# Side-chain choices in a nanobody against Nxf2–Panoramix

The target is a fusion of *Drosophila melanogaster* nuclear RNA export factor 2 (Nxf2) and Panoramix.

Target sequence: SQAEEDSLDVKDHKLLLFQEVTGLISTWVTSIVEEADWDFERALKLFIQKNADHEIPDLAFAKLGSHMNTVNLSKADKRSLAVARAELVLEQIQQKAN

Starting nanobody: QVQLVESGGGLVQPGGSLRLSCAASGFSIRRNDMSWVRQAPGEGFEWVSSIYRSGETKDGDSAKGRFTTSRDDAKNTLYLQMSNLQPEDTGVYYCATSEKIDGVDVIFSWGQGTQVTVSS

Numbering is sequential along each chain, and residues belong to the nanobody unless marked as the target's. All structures here are predictions, and the binding outcomes are computed from them rather than measured.

The starting design, our first lead, grips a mostly helical surface. Framework residues Val37, Phe45 and Trp110 gather around target Leu88, while Trp47 meets target Gln92. The CDR3 loop covers a second patch, around target His13, Lys14, Leu17 and Phe40.

## Candidate 1

With p.Gly103Val, p.Asp105Leu and p.Val106Tyr in place, predicted engagement of the target is worse than for the current lead. No reliable binding pose emerges. In the lead, Gly103 has no stable contact, Asp105 grazes target Val89 and Gln92, and Val106 rests on target Phe40. Added bulk may crowd CDR3, or losing glycine may stiffen it.

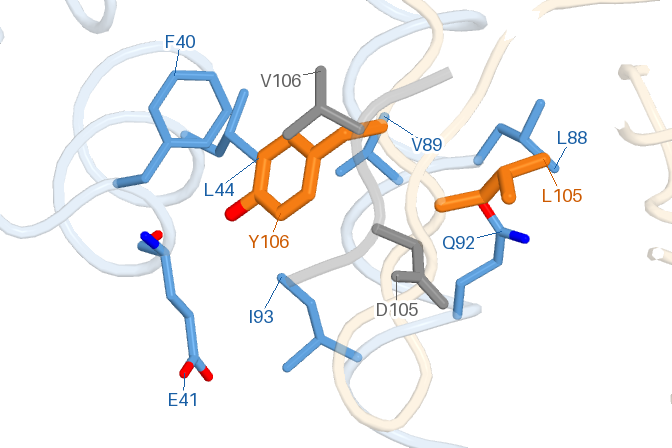
Mutations p.Val106Tyr and p.Asp105Leu overlaid on the lead's pose near target Phe40, Val89 and Gln92, with old side chains gray, new ones orange and target residues blue. These views use one predicted model apiece and draw its polar contacts as dashes; the discussion ignores those that don't recur across predictions.

## Candidate 2

The thing to know about p.Ile101Tyr with p.Val106Asp is that the pair weakens the predicted interaction. The lead's Ile101 lies against target Lys14, Leu17 and Phe40, the last shared with Val106. The variant has no dependable pose, perhaps because a large ring and a charge suit this greasy patch poorly.

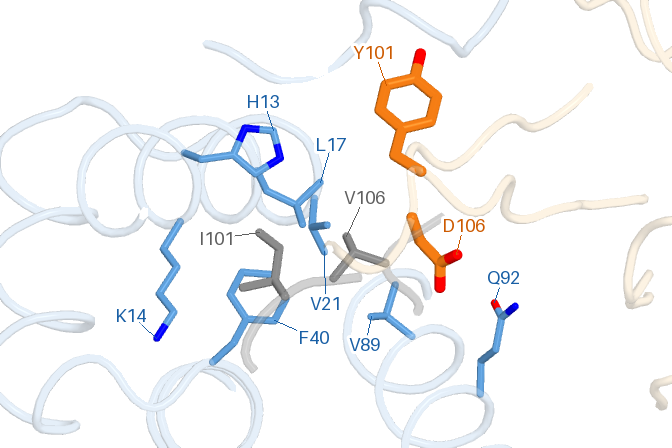
Mutations p.Val106Asp and p.Ile101Tyr near target Lys14, Leu17 and Phe40.

## Candidate 3

Against the target, the p.Glu99Ile, p.Asp102Asn and p.Asp105Thr variant performs worse in prediction than the current lead. Glu99 normally hydrogen-bonds to target His13, while Asp102 forms a salt bridge with target Lys14 and a hydrogen bond to the target's Phe40 backbone. Removing three CDR3 acids may cost these anchors, and the placement becomes uncertain.

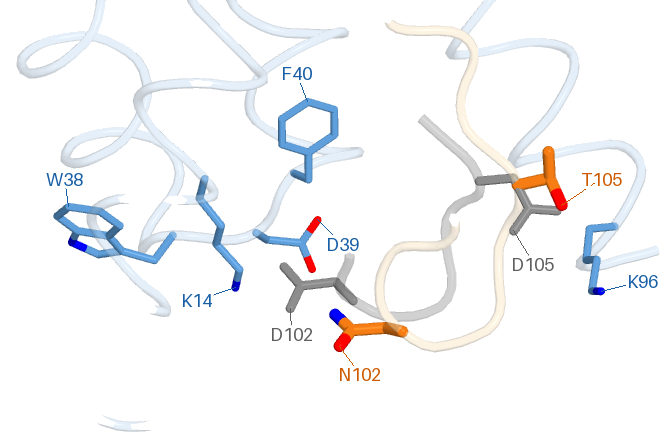
Mutations p.Asp102Asn and p.Asp105Thr with target Lys14, Phe40 and Lys96.

## Candidate 4

As a variant of the current lead, p.Asp102Arg with p.Phe108Glu is a weaker predicted binder. Arginine would put a positive charge beside target Lys14, and glutamate replaces a ring resting on target Leu17. No convincing pose remains, and the two effects cannot be separated.

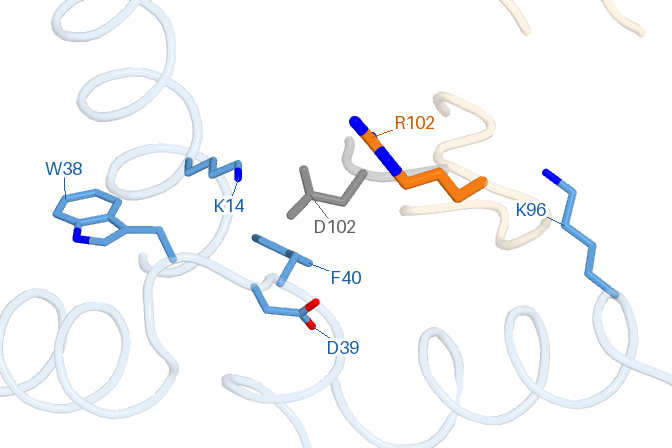
Mutation p.Asp102Arg overlaid on the lead's pose near target Lys14, Asp39 and Phe40.

## Candidate 5

Introduced into the current lead, p.Ile101Thr and p.Asp102Ser produce a loss in predicted binding. Threonine offers less nonpolar surface to target Leu17 and Phe40, and serine cannot form the salt bridge with target Lys14. Either could explain why the variant fails to settle on the target.

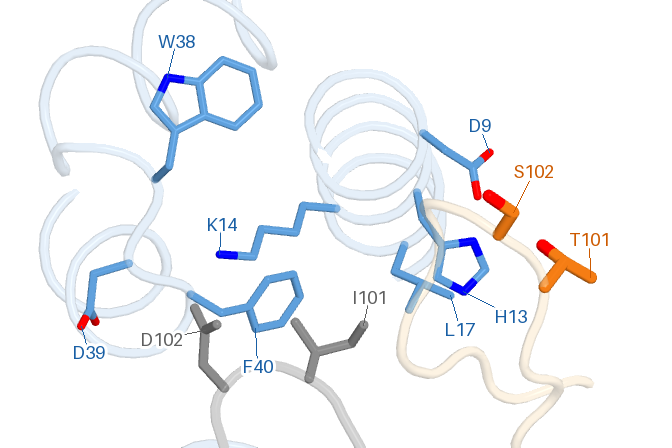
Mutations p.Asp102Ser and p.Ile101Thr overlaid on the lead's pose near target Lys14, Leu17 and Phe40.

## Candidate 6

With p.Asp102Thr, p.Ile107Leu and p.Phe108Ile in place, modelled engagement is worse than for the current lead, and the pose is unreliable. Ile107 only brushes the target, around Leu88 and Gln92, and position 108 stays hydrophobic. Losing the charge partner of target Lys14 is again a plausible cause, though it is not isolated.

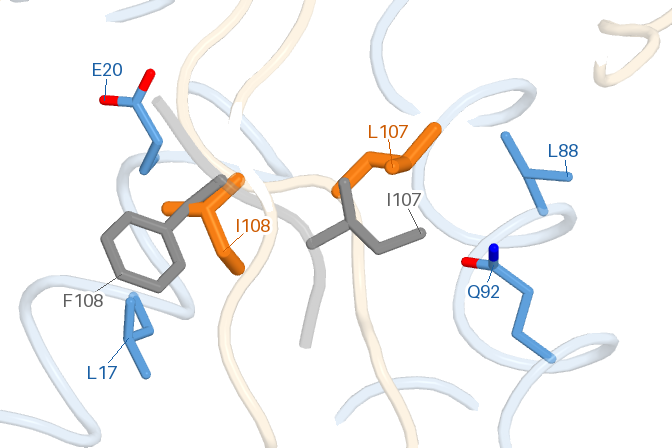
Mutations p.Phe108Ile and p.Ile107Leu near target Leu17, Leu88 and Gln92.

## Candidate 7

The thing to know about p.Glu99Trp with p.Asp105Asn is that the pair weakens the computed interaction. Asp105 has little contact to lose, so suspicion falls on the bulky indole replacing the glutamate bonded to target His13. Without a trustworthy pose, this remains an inference.

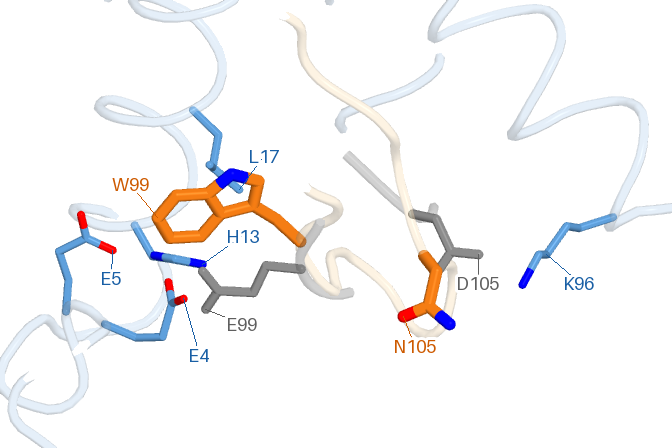
Mutations p.Glu99Trp and p.Asp105Asn with target His13, Leu17 and Lys96.

## Candidate 8

Against the target, the p.Glu99Met, p.Val104Ile and p.Val106Lys variant is predicted to perform worse than the current lead. Methionine is a poor hydrogen-bond partner for target His13, isoleucine enlarges the side chain on target Ile93, and lysine brings charge toward target Phe40. Any might contribute to the unresolved pose. The starting design remains the lead.

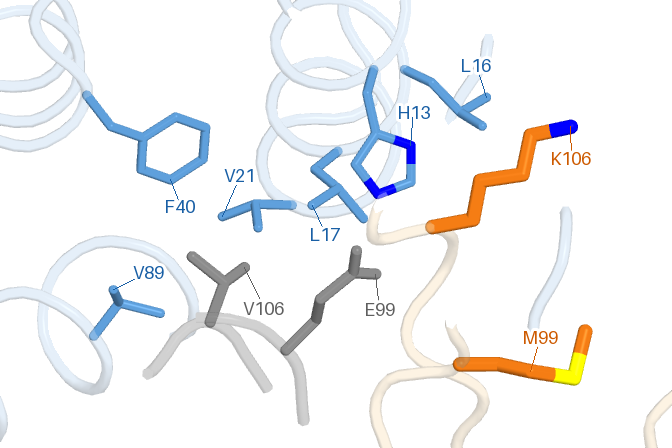
Mutations p.Val106Lys and p.Glu99Met overlaid on the lead's pose near target His13, Leu17 and Phe40.

## Candidate 9

As a variant of the current lead, p.Val104Asp with p.Ser109Asn is a stronger predicted binder. Asp104 keeps valine's contact with target Ile93 and adds a salt bridge to target Lys96, despite approaching the like-charged target Glu41. Asn109 grazes target Glu20, as serine did, and now target His67 too. The salt bridge may account for the gain, but neither mutation is tested alone. Both carry forward.

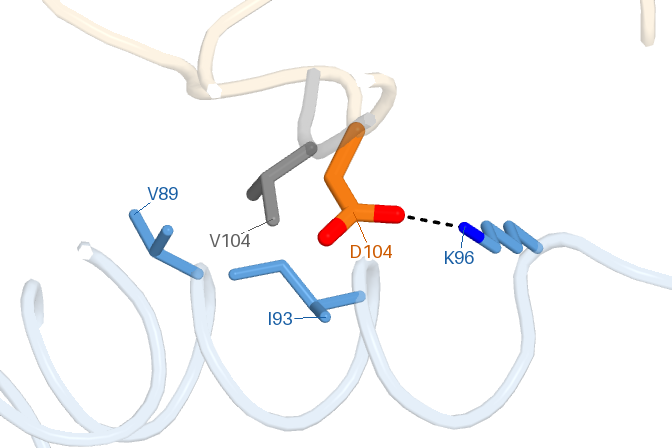
Mutation p.Val104Asp with target Val89, Ile93 and Lys96.

## Candidate 10

Introduced into the current lead, p.Ser98Glu, p.Asp104Val and p.Phe108Glu produce a large gain in predicted binding. Ser98 had no stable contact, whereas Glu98 hydrogen-bonds to target Gln92 and forms a salt bridge with target Lys96. Position 104 returns to valine, giving up its own bridge and its proximity to target Glu41 while still touching target Ile93. Position 108 exchanges target Leu17 for target His67.

The pose also shifts. Trp47 gains a backbone hydrogen bond to target Glu91 and contact with target Gln95, although Glu46 approaches that same acidic residue and Trp110 leaves target Arg85. Position 98 may be a better place from which to pair with the lysine, but credit belongs to the whole set, which becomes the lead. Notice that p.Phe108Glu also appears in candidate 4: a losing combination does not condemn every member.

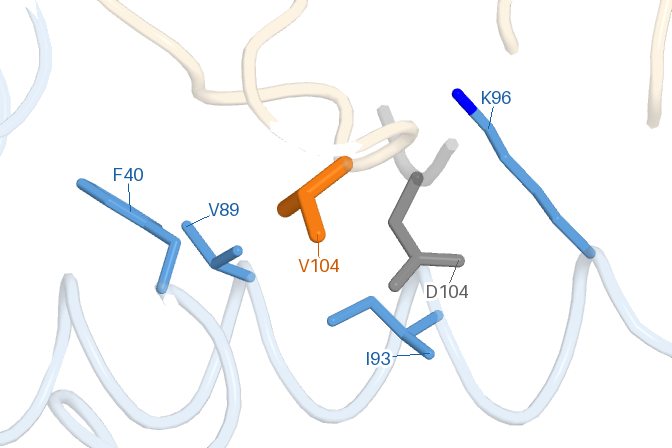
Mutation p.Asp104Val with target Phe40, Val89, Ile93 and Lys96.

## Candidate 11

With p.Tyr52His and p.Ile101His in place, predicted engagement is far worse than for the current lead. Tyr52, in CDR2, hydrogen-bonds to target Lys96, and Ile101 sits against target His13, Lys14, Leu17 and Phe40. Histidine may be too short for the first role and too polar for the second. No credible pose results.

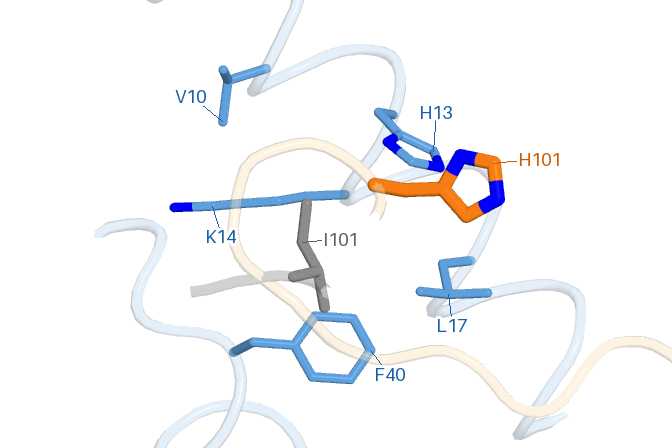
Mutation p.Ile101His overlaid on the lead's pose near target His13, Lys14, Leu17 and Phe40.

## Candidate 12

The thing to know about p.Glu98Asp, p.Ile107Phe and p.Asn109Met is that together they greatly weaken the predicted interaction, leaving the placement uncertain. Aspartate may fall short of target Gln92 and Lys96. Phenylalanine may crowd target Leu88 and Gln92, where Ile107 now fits, and methionine gives up Asn109's hydrogen bond to target His67.

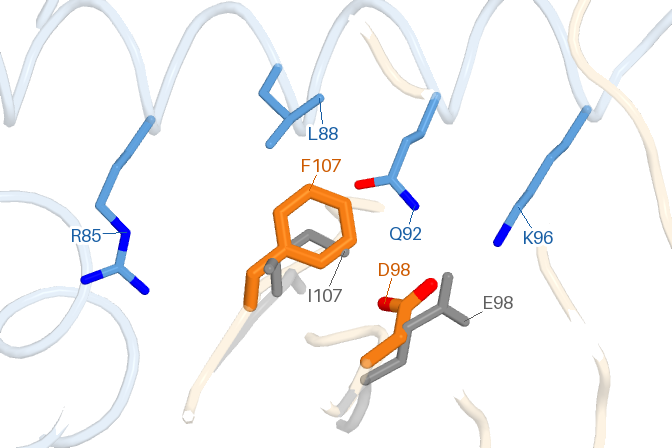
Mutations p.Ile107Phe and p.Glu98Asp overlaid on the lead's pose near target Leu88, Gln92 and Lys96.

## Candidate 13

Against the target, the p.Asp105Ser, p.Val106Ile and p.Ile107Val variant performs far worse in prediction than the current lead. Asp105, once peripheral, now forms a salt bridge with target Lys96 that serine cannot keep. The other swaps add a carbon beside target Leu17 and Phe40 and remove one beside target Leu88. Lost charge or altered fit could explain the lack of a settled pose.

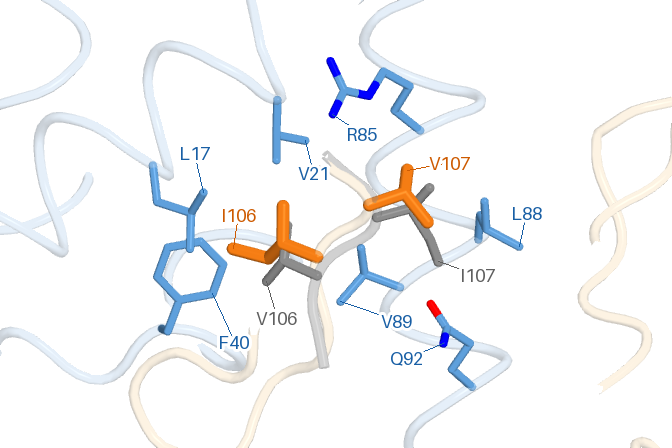
Mutations p.Val106Ile and p.Ile107Val overlaid on the lead's pose near target Leu17, Phe40 and Leu88.

## Candidate 14

As a variant of the current lead, p.Tyr52Phe with p.Glu99Arg and p.Asp102Gly is a much weaker predicted binder. The mutations remove the hydroxyl bonded to target Lys96, reverse the charge beside target His13 and delete the acid paired with target Lys14. No pose is dependable, probably because several polar anchors change at once.

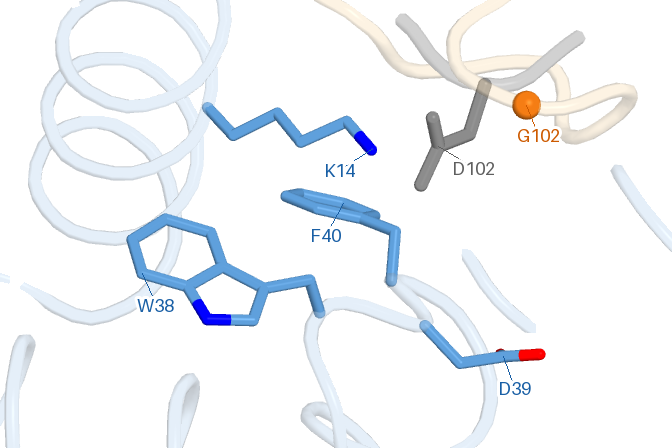
Mutation p.Asp102Gly with target Lys14, Trp38, Asp39 and Phe40.

## Candidate 15

Introduced into the current lead, p.Tyr52Ala and p.Asn109Ser produce a large loss in predicted binding and no reliable pose. Alanine cannot hydrogen-bond to target Lys96, and serine, the original residue at 109, may not reach target His67 as asparagine does.

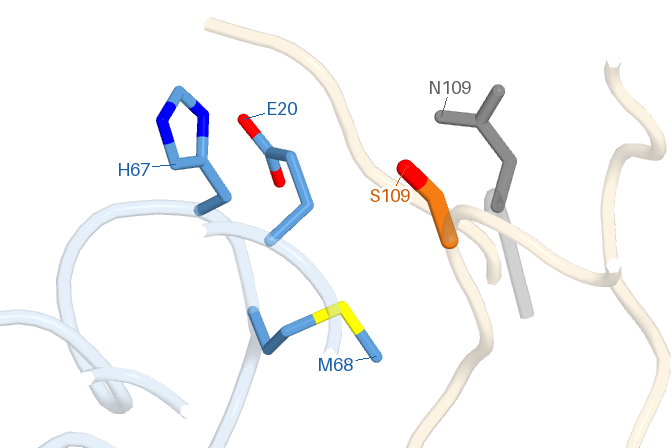
Mutation p.Asn109Ser with target Glu20, His67 and Met68.

## Candidate 16

With p.Tyr52Trp and p.Ile101His in place, modelled engagement is far worse than for the current lead, again without a clear pose. Tryptophan lacks the hydroxyl that meets target Lys96, and histidine brings polarity toward target Leu17 and Phe40. Because candidate 11 shares p.Ile101His, that mutation could explain both losses, but it is never tried alone.

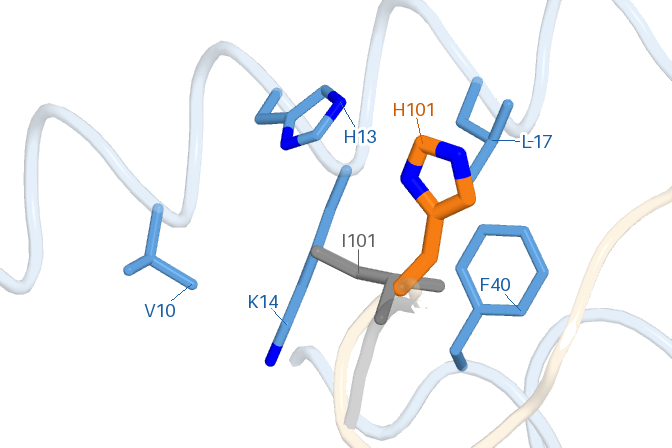
Mutation p.Ile101His overlaid on the lead's pose near target Val10, His13, Leu17 and Phe40.

## What the target asks of a binder

Candidate 10 is the best design overall, with a confidently modelled interface and far better predicted binding than the start. It retains p.Ser98Glu, p.Phe108Glu and p.Ser109Asn.

Its sequence: QVQLVESGGGLVQPGGSLRLSCAASGFSIRRNDMSWVRQAPGEGFEWVSSIYRSGETKDGDSAKGRFTTSRDDAKNTLYLQMSNLQPEDTGVYYCATEEKIDGVDVIENWGQGTQVTVSS

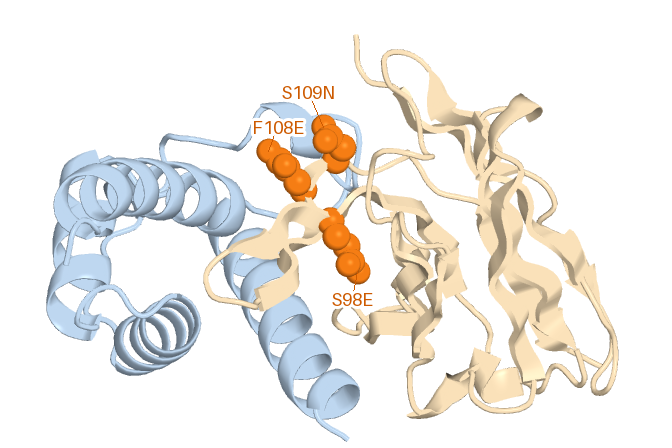
The whole final complex, with the target pale blue, the nanobody pale orange and side chains that differ from the start as orange spheres.

The predictions favor compact aliphatic side chains at 101 and 106 against target Leu17 and Phe40, and at 104 against target Ile93. Target Leu88 is covered by Ile107 and the hydrophobic framework residues Val37, Phe45 and Trp110.

Around these patches, the models favor well-placed polar partners: Glu99 for target His13, Asp102 for target Lys14, and Glu108 and Asn109 against target His67. Target Lys96 is a hub, forming salt bridges with Glu98 and Asp105 and hydrogen bonds with Ser50 and Tyr52.

The predictions argue against removing these acids or the Tyr52 hydroxyl, placing positive charge at 99 or 102, and adding bulk or polarity at 101 or 106. Since every candidate combines mutations, these preferences are inferred from groups of changes.